User: The target is a bacterial Roadblock/LAMTOR2 domain-containing protein: MALETHLAELKEIKGYKAAAIMNFTGEILAYDSIDKNINLDVVGATFNDIFRSAHDASQKIGLEACKETTINTPKGIIVMRCSGVDAKVHFHLIAILVADGNQALMKMKIEQIVPAIMKELS
The starting design is a 72-residue minibinder: GDIDEARRRAAGVKTRKQAREVRRYLYNLAREQVQLVRQGKLSMAELIEADNIIYQLDRYVQKLEQKYGVRQ

Predicted structure:
Amino acid sequence: MALETHLAELKEIKGYKAAAIMNFTGEILAYDSIDKNINLDVVGATFNDIFRSAHDASQKIGLEACKETTINTPKGIIVMRCSGVDAKVHFHLIAILVADGNQALMKMKIEQIVPAIMKELS
Amino acid sequence: GDIDEARRRAAGVKTRKQAREVRRYLYNLAREQVQLVRQGKLSMAELIEADNIIYQLDRYVQKLEQKYGVRQ
Repeated sequence: MALETHLAELKEIKGYKAAAIMNFTGEILAYDSIDKNINLDVVGATFNDIFRSAHDASQKIGLEACKETTINTPKGIIVMRCSGVDAKVHFHLIAILVADGNQALMKMKIEQIVPAIMKELS
Repeated sequence: GDIDEARRRAAGVKTRKQAREVRRYLYNLAREQVQLVRQGKLSMAELIEADNIIYQLDRYVQKLEQKYGVRQ
């Protein structure tokens, strides 16, 4: 099963714009987008640095590794999820929604597909 | 190969400066692997294997960077 098939499961969520699976440097391994104006390479590079900073900050205060980060803006919502710092296969998943998108359902769906992606990459 | 060189560099880290230099090497190596896949010169399976090794080395060197950065 191709990695893109797992991302397609996110397309049913209200407000969906794009999603990508990235390595730890922010390089895109697979993606899906309904918005051609979103540059996923720029998104990966930029928001991967933000996610890594959140990870470092949470560890410094004793909360351990960052699992998930949500960024809310007037025009959109960005959800980022790590497969786990100690996962057999480490990757990041990013999803982008419009501002009134269903982020709660997106987060729940991401929790369901991360194990499936990890199993396929194992 | 490049992965063996990455392991040797990580094993030789003894200072904060060396840790930062090795982390830069690891970052560039991981990005290079992705470009090889895009060029059709590396499979996705090979990329995932290499990326995981490089990631684990980066985590190890990051801990050394922190250790040497705060040691008095």
Where do they meet?

Advisor: Binder helices 2 and 3 cover the target's N23 to L29 stretch, its V85 to H90 loop, and helical residues including R52, D56 and L121. All structures and outcomes here are computed, and none is measured.

User: Binder N52, on helix 3, only grazes target K88, V89 and H90. What does N52W do?

Advisor: It is predicted to boost binding and becomes the baseline. W52 lies against target D86, A87 and K88, its broad ring probably covering loop surface that asparagine cannot reach.

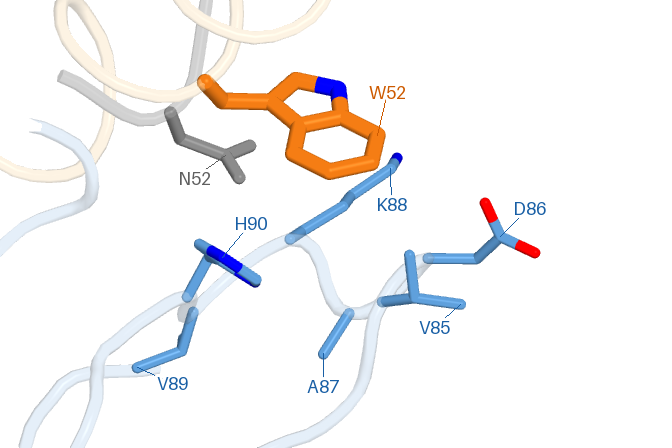
N52W beside target V85 to H90, with the old side chain gray, the new orange and target residues blue. Each close-up shows one of several predicted models, with close polar atoms joined by dashes; the discussion ignores those that don't recur across predictions.

User: What about R23W with I48Y? Binder R23 sits near the target's like-charged R52, and I48 against V89 and L121.

Advisor: The pair is predicted to diminish binding greatly. W23 hardly reaches target R52, while Y48 adds L29, but binder D51 loses its hydrogen bond to target N23. Tyrosine may crowd the interface, though neither change is isolated.

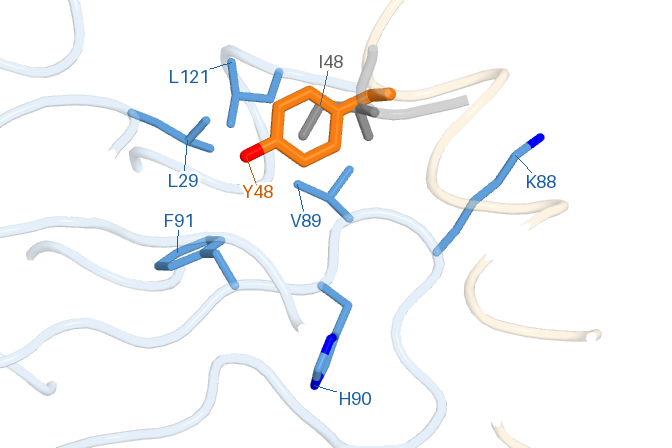
I48Y near target L29, V89 and L121.

User: Binder R59 hydrogen-bonds to the target's V85 backbone and forms a salt bridge with D86. How does R59S fare?

Advisor: Predicted binding diminishes. Serine makes no lasting contact, presumably being too short to reach the loop.

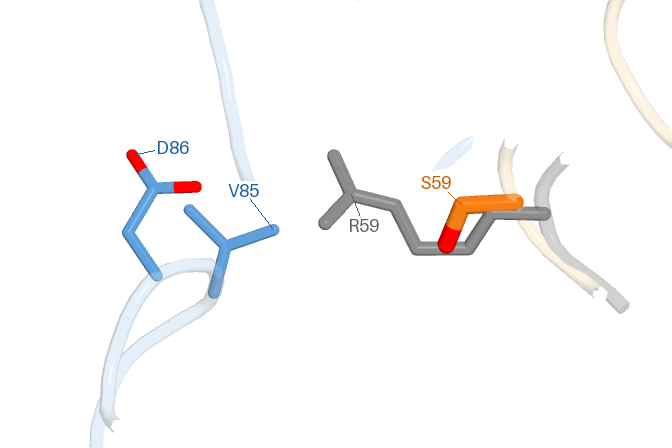
R59S with target V85 and D86.

User: And I48L, where isoleucine rests on target V89 and L121?

Advisor: This is predicted to diminish binding. L48 keeps only L121, and binder W52 leaves target D86 and A87. Isoleucine's branching seems to fit better.

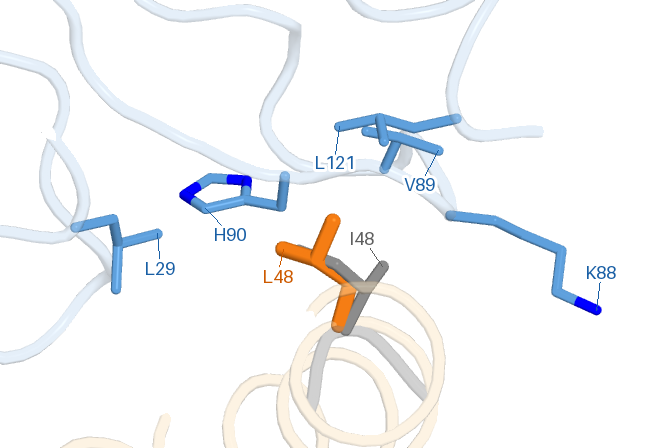
I48L beside target V89 and L121.

User: Binder D51 hydrogen-bonds to target N23 and touches F24. What happens with D51Y?

Advisor: Modelled binding diminishes sharply, and the binder cannot be placed reliably. A bulky ring probably cannot stand in for the small hydrogen-bond acceptor.

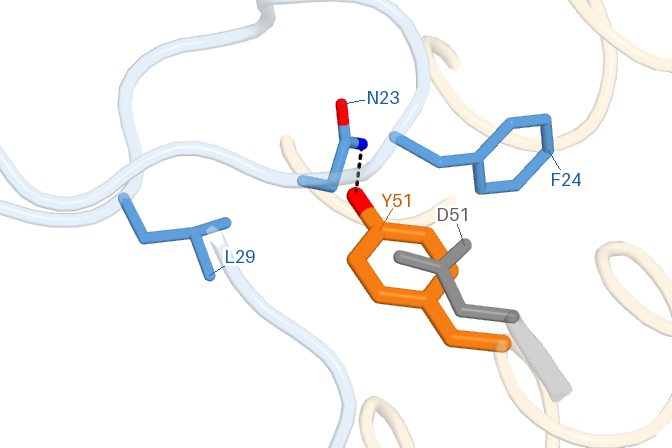
D51Y near target N23, F24 and L29.

User: How about R31K with Y55F? R31 forms a salt bridge with target E27, while Y55 touches F24 and H90 and hydrogen-bonds to the V85 backbone.

Advisor: Together they are predicted to diminish binding. K31 touches target T25 and E27, and F55 touches F24, V85 and H90. Both polar links vanish, and either loss could matter.

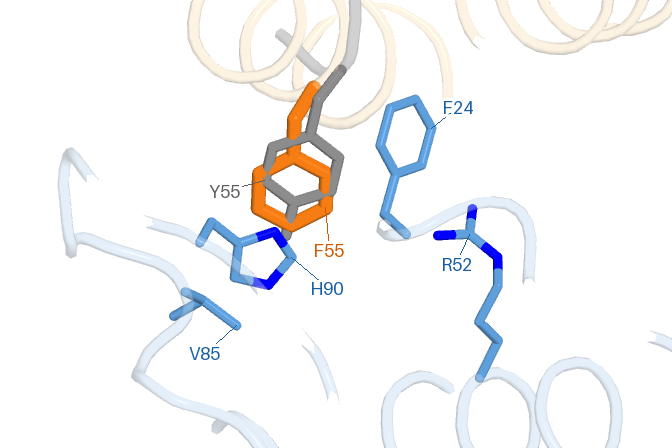
Y55F among target F24, V85 and H90.

User: What of Y27K, A30G, V34I and Q35R on helix 2? Y27 touches target F24 and T25 and hydrogen-bonds to R52. A30 meets F24, V34 meets E27 and L29, and Q35 grazes E27.

Advisor: The variant is predicted to diminish binding greatly, leaving no dependable pose. Lost packing around target F24 or glycine loosening the helix might explain it.

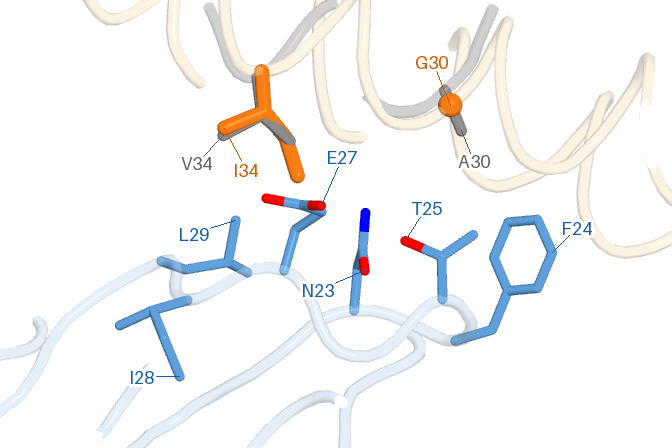
V34I and A30G near target F24, E27 and L29.

User: Suppose Y27K accompanies D51Y? Both original residues touch target F24, and they hydrogen-bond to R52 and N23, respectively.

Advisor: Predicted binding diminishes steeply, with no trustworthy placement. D51Y does that alone, so this reveals little about lysine.

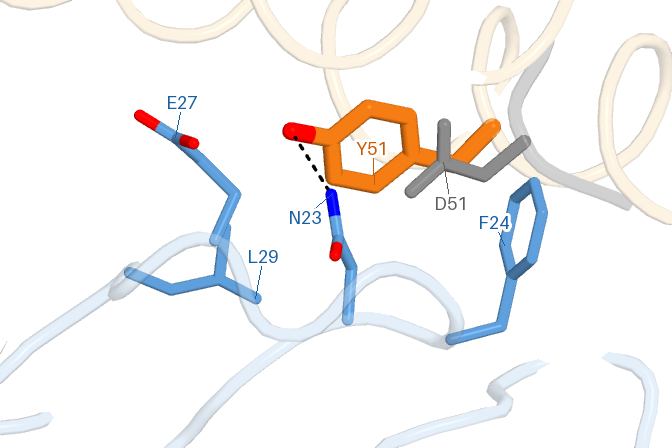
D51Y with target N23, F24, E27 and L29.

User: And Q35A with D51F? Q35 skims target E27, and D51 holds N23.

Advisor: Again the changes are predicted to diminish binding greatly, and the pose is uncertain. The resemblance to D51Y suggests the ring at binder position 51 is responsible.

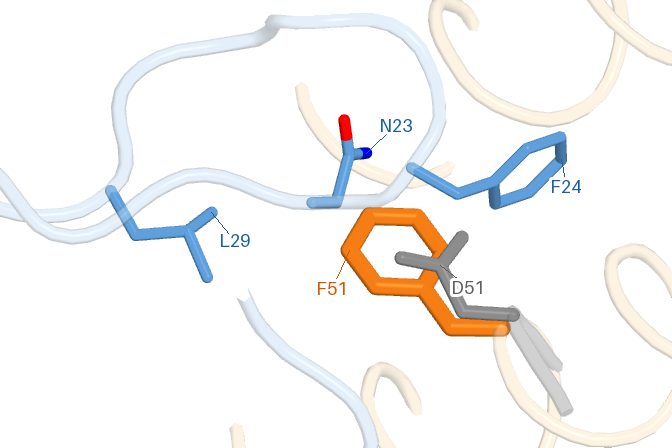
D51F beside target N23, F24 and L29.

User: What do Y55L and Q62K do? Y55 contacts target F24, H90 and the V85 backbone, and Q62 hydrogen-bonds to D56.

Advisor: They are predicted to boost binding, and both join the baseline. L55 keeps target F24 and H90, while K62 forms a salt bridge with D56 despite nearby R52. That pairing may outweigh losing tyrosine's hydrogen bond and binder R59's bridge to target D86, but the credit cannot be divided.

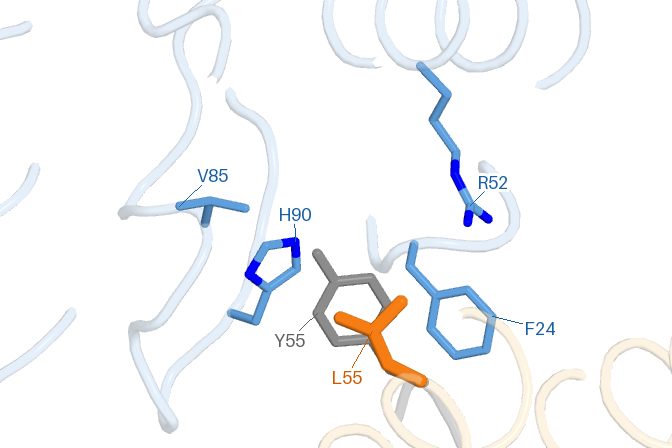
Y55L near target F24, V85 and H90.

User: Consider Y27H, V34A, L55K and K62Q. Currently Y27 contacts target F24, T25 and R52, V34 meets E27 and L29, L55 meets F24 and H90, and K62 pairs with D56.

Advisor: Expected binding diminishes greatly. H27 only brushes target T25, A34 loses L29, and Q62 has no steady partner. K55 hydrogen-bonds to target H90 and the V85 and A87 backbones, apparently too little to replace the nonpolar packing.

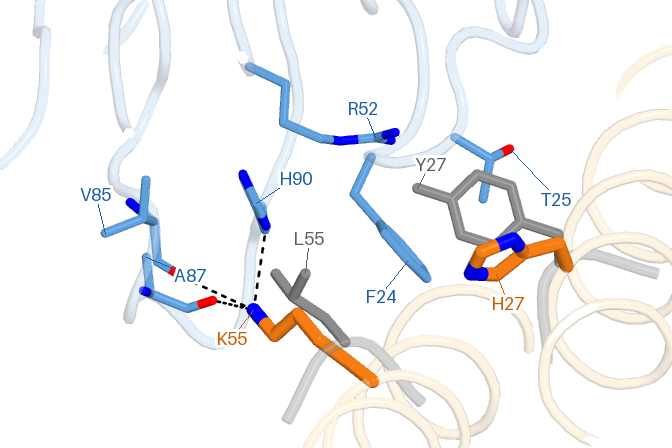
L55K and Y27H with target F24, T25, V85, A87 and H90.

User: What about R31K, R38W, I48V and W52Y? Both arginines pair with target E27, R38 also bonds to the I28 backbone, I48 meets V89 and L121, and W52 covers D86 to K88.

Advisor: This set is predicted to diminish binding. Both salt bridges to target E27 disappear, and Y52 keeps only K88. Those losses probably outweigh W38's new packing against target I28 and L29. V48 retains its partners.

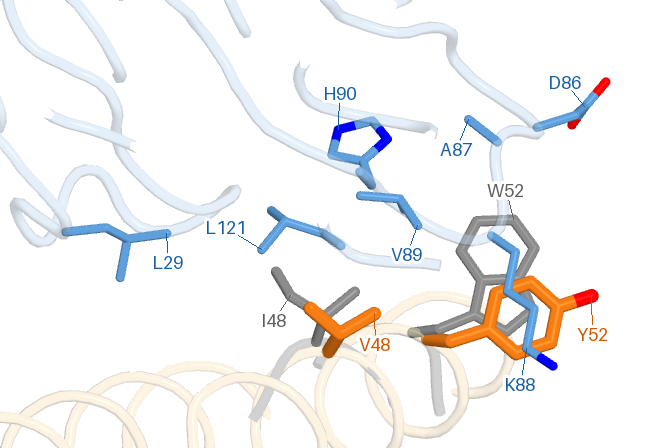
W52Y and I48V near target K88, V89 and L121.

User: And Y27K, D51A, W52A and L55F? Y27, D51 and L55 surround target F24, D51 holds N23, and W52 covers the D86 loop.

Advisor: Computed binding diminishes drastically, with no reliable pose. Several contacts are likely removed at once, so no single change can be blamed.

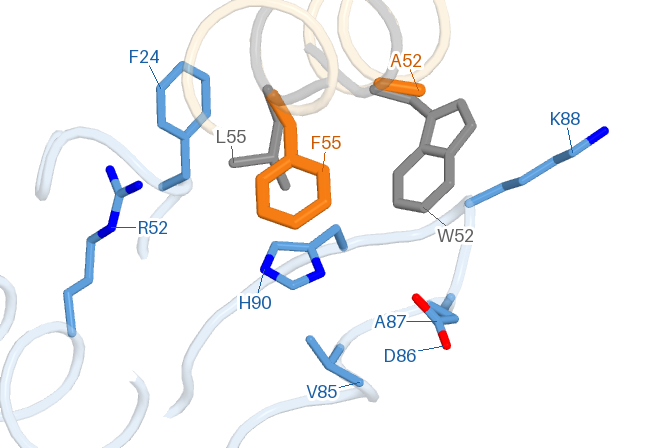
L55F and W52A overlaid on the baseline pose, near target F24, D86 and H90.

User: How do Y27F, R31K, A45K and D58E fare? Y27 hydrogen-bonds to target R52, R31 pairs with E27, A45 grazes L121, and D58 pairs with R52.

Advisor: The combination is predicted to boost binding and becomes the baseline. F27 lies against target F24, T25 and R52, K45 reaches L121, and E58 keeps the R52 bridge. K31 touches target T25 and E27 without a salt bridge. Added packing may explain the gain, though no change is isolated.

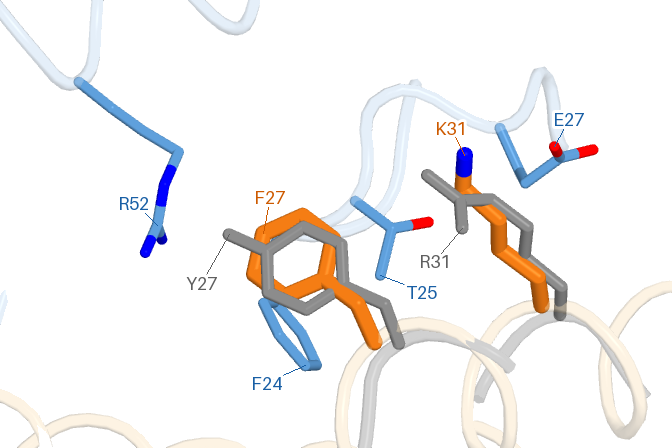
Y27F and R31K with target F24, T25, E27 and R52.

User: What about F27H, L47W, D51M and R59Q? F27 contacts target F24, T25 and R52, L47 meets L29, D51 holds N23, and R59 holds V85.

Advisor: They are predicted to diminish binding greatly, and no convincing pose emerges. Every variant replacing binder D51 shares this result, making its loss a plausible cause.

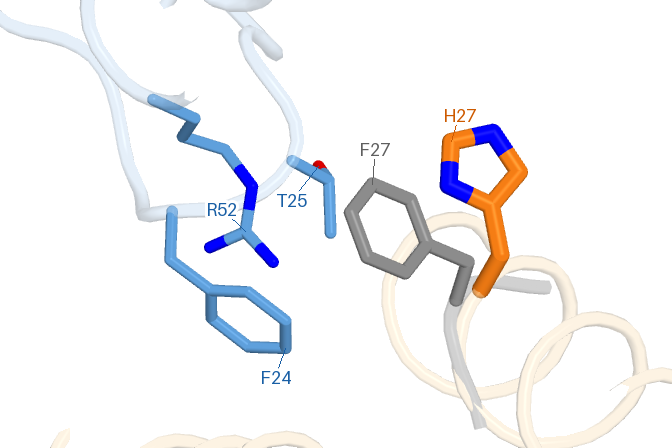
F27H overlaid on the baseline pose, beside target F24, T25 and R52.

User: And F27H with L55M? Both current residues touch target F24, with F27 also on T25 and R52, and L55 on H90.

Advisor: Predicted binding diminishes. M55 retains both partners, whereas H27 keeps only target T25, pointing to the smaller, more polar ring as the likely cause.

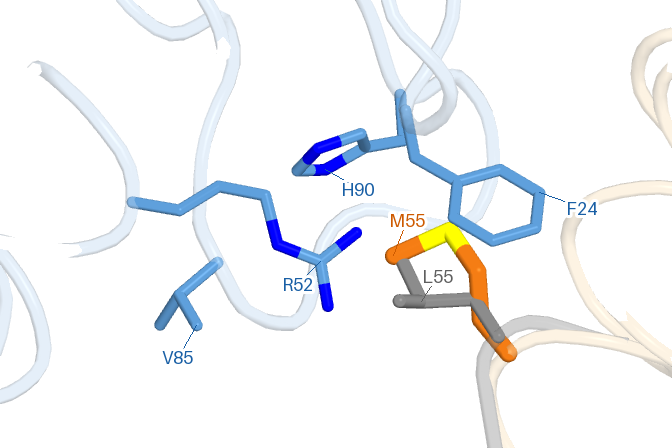
L55M near target F24 and H90.

User: What happens with V34W, I54V, R59H and K62N? V34 meets target E27 and L29, I54 meets F24, R59 holds V85, and K62 pairs with D56.

Advisor: Modelled binding diminishes sharply. W34 adds target I28 and a hydrogen bond to E27, and V54 keeps F24. However, H59 scarcely reaches the loop, N62 loses target D56, and binder F27 leaves F24 and R52. Shortening the long basic side chains probably contributes.

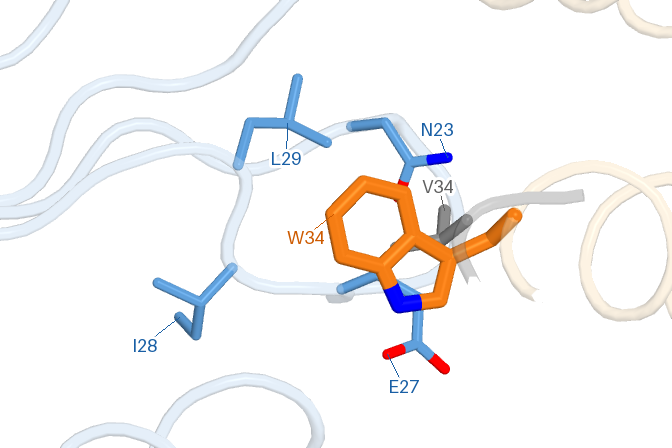
V34W beside target E27, I28 and L29.

User: How about Q33N, I48A, W52A and E58S? Q33 has no steady partner, I48 meets target V89 and L121, W52 covers the D86 loop, and E58 pairs with R52.

Advisor: These are predicted to diminish binding greatly. The alanines merely skim the target, and neither N33 nor S58 holds a contact. Lost packing and the missing salt bridge are the likely reasons.

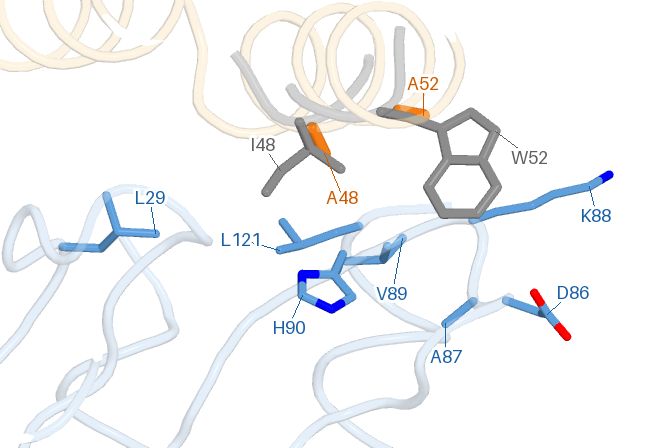
I48A and W52A near target D86 to H90 and L121.

User: Which design is best overall?

Advisor: The one carrying Y27F, R31K, A45K, N52W, Y55L, D58E and Q62K, which together are predicted to boost binding greatly over the start: GDIDEARRRAAGVKTRKQAREVRRYLFNLAKEQVQLVRQGKLSMKELIEADWIILQLERYVKKLEQKYGVRQ

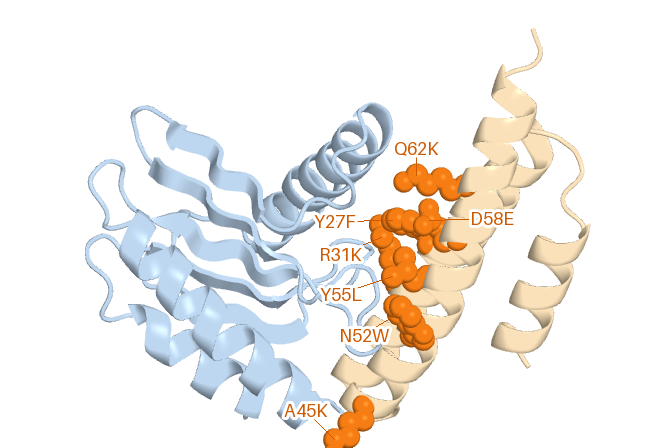
The final complex, with the target pale blue, the binder pale orange and changed side chains as orange spheres.

User: What does this target want from a binder?

Advisor: The predictions favor nonpolar side chains around target F24, supplied by binder F27, A30, I54 and L55. They also favor tryptophan at binder position 52 over the D86 loop, and isoleucine at 48 against target V89 and L121.

Among polar contacts, they favor a small acceptor, D51, facing target N23, and a long R59 reaching the V85 backbone. Binder R38, E58 and K62 complement the charges of target E27, R52 and D56, though their separate contributions are unresolved.

The predictions argue against replacing binder D51, especially with a ring, shortening R59, or swapping I48 for leucine. Combined changes also caution against histidine or lysine at binder position 27 and smaller side chains at 52.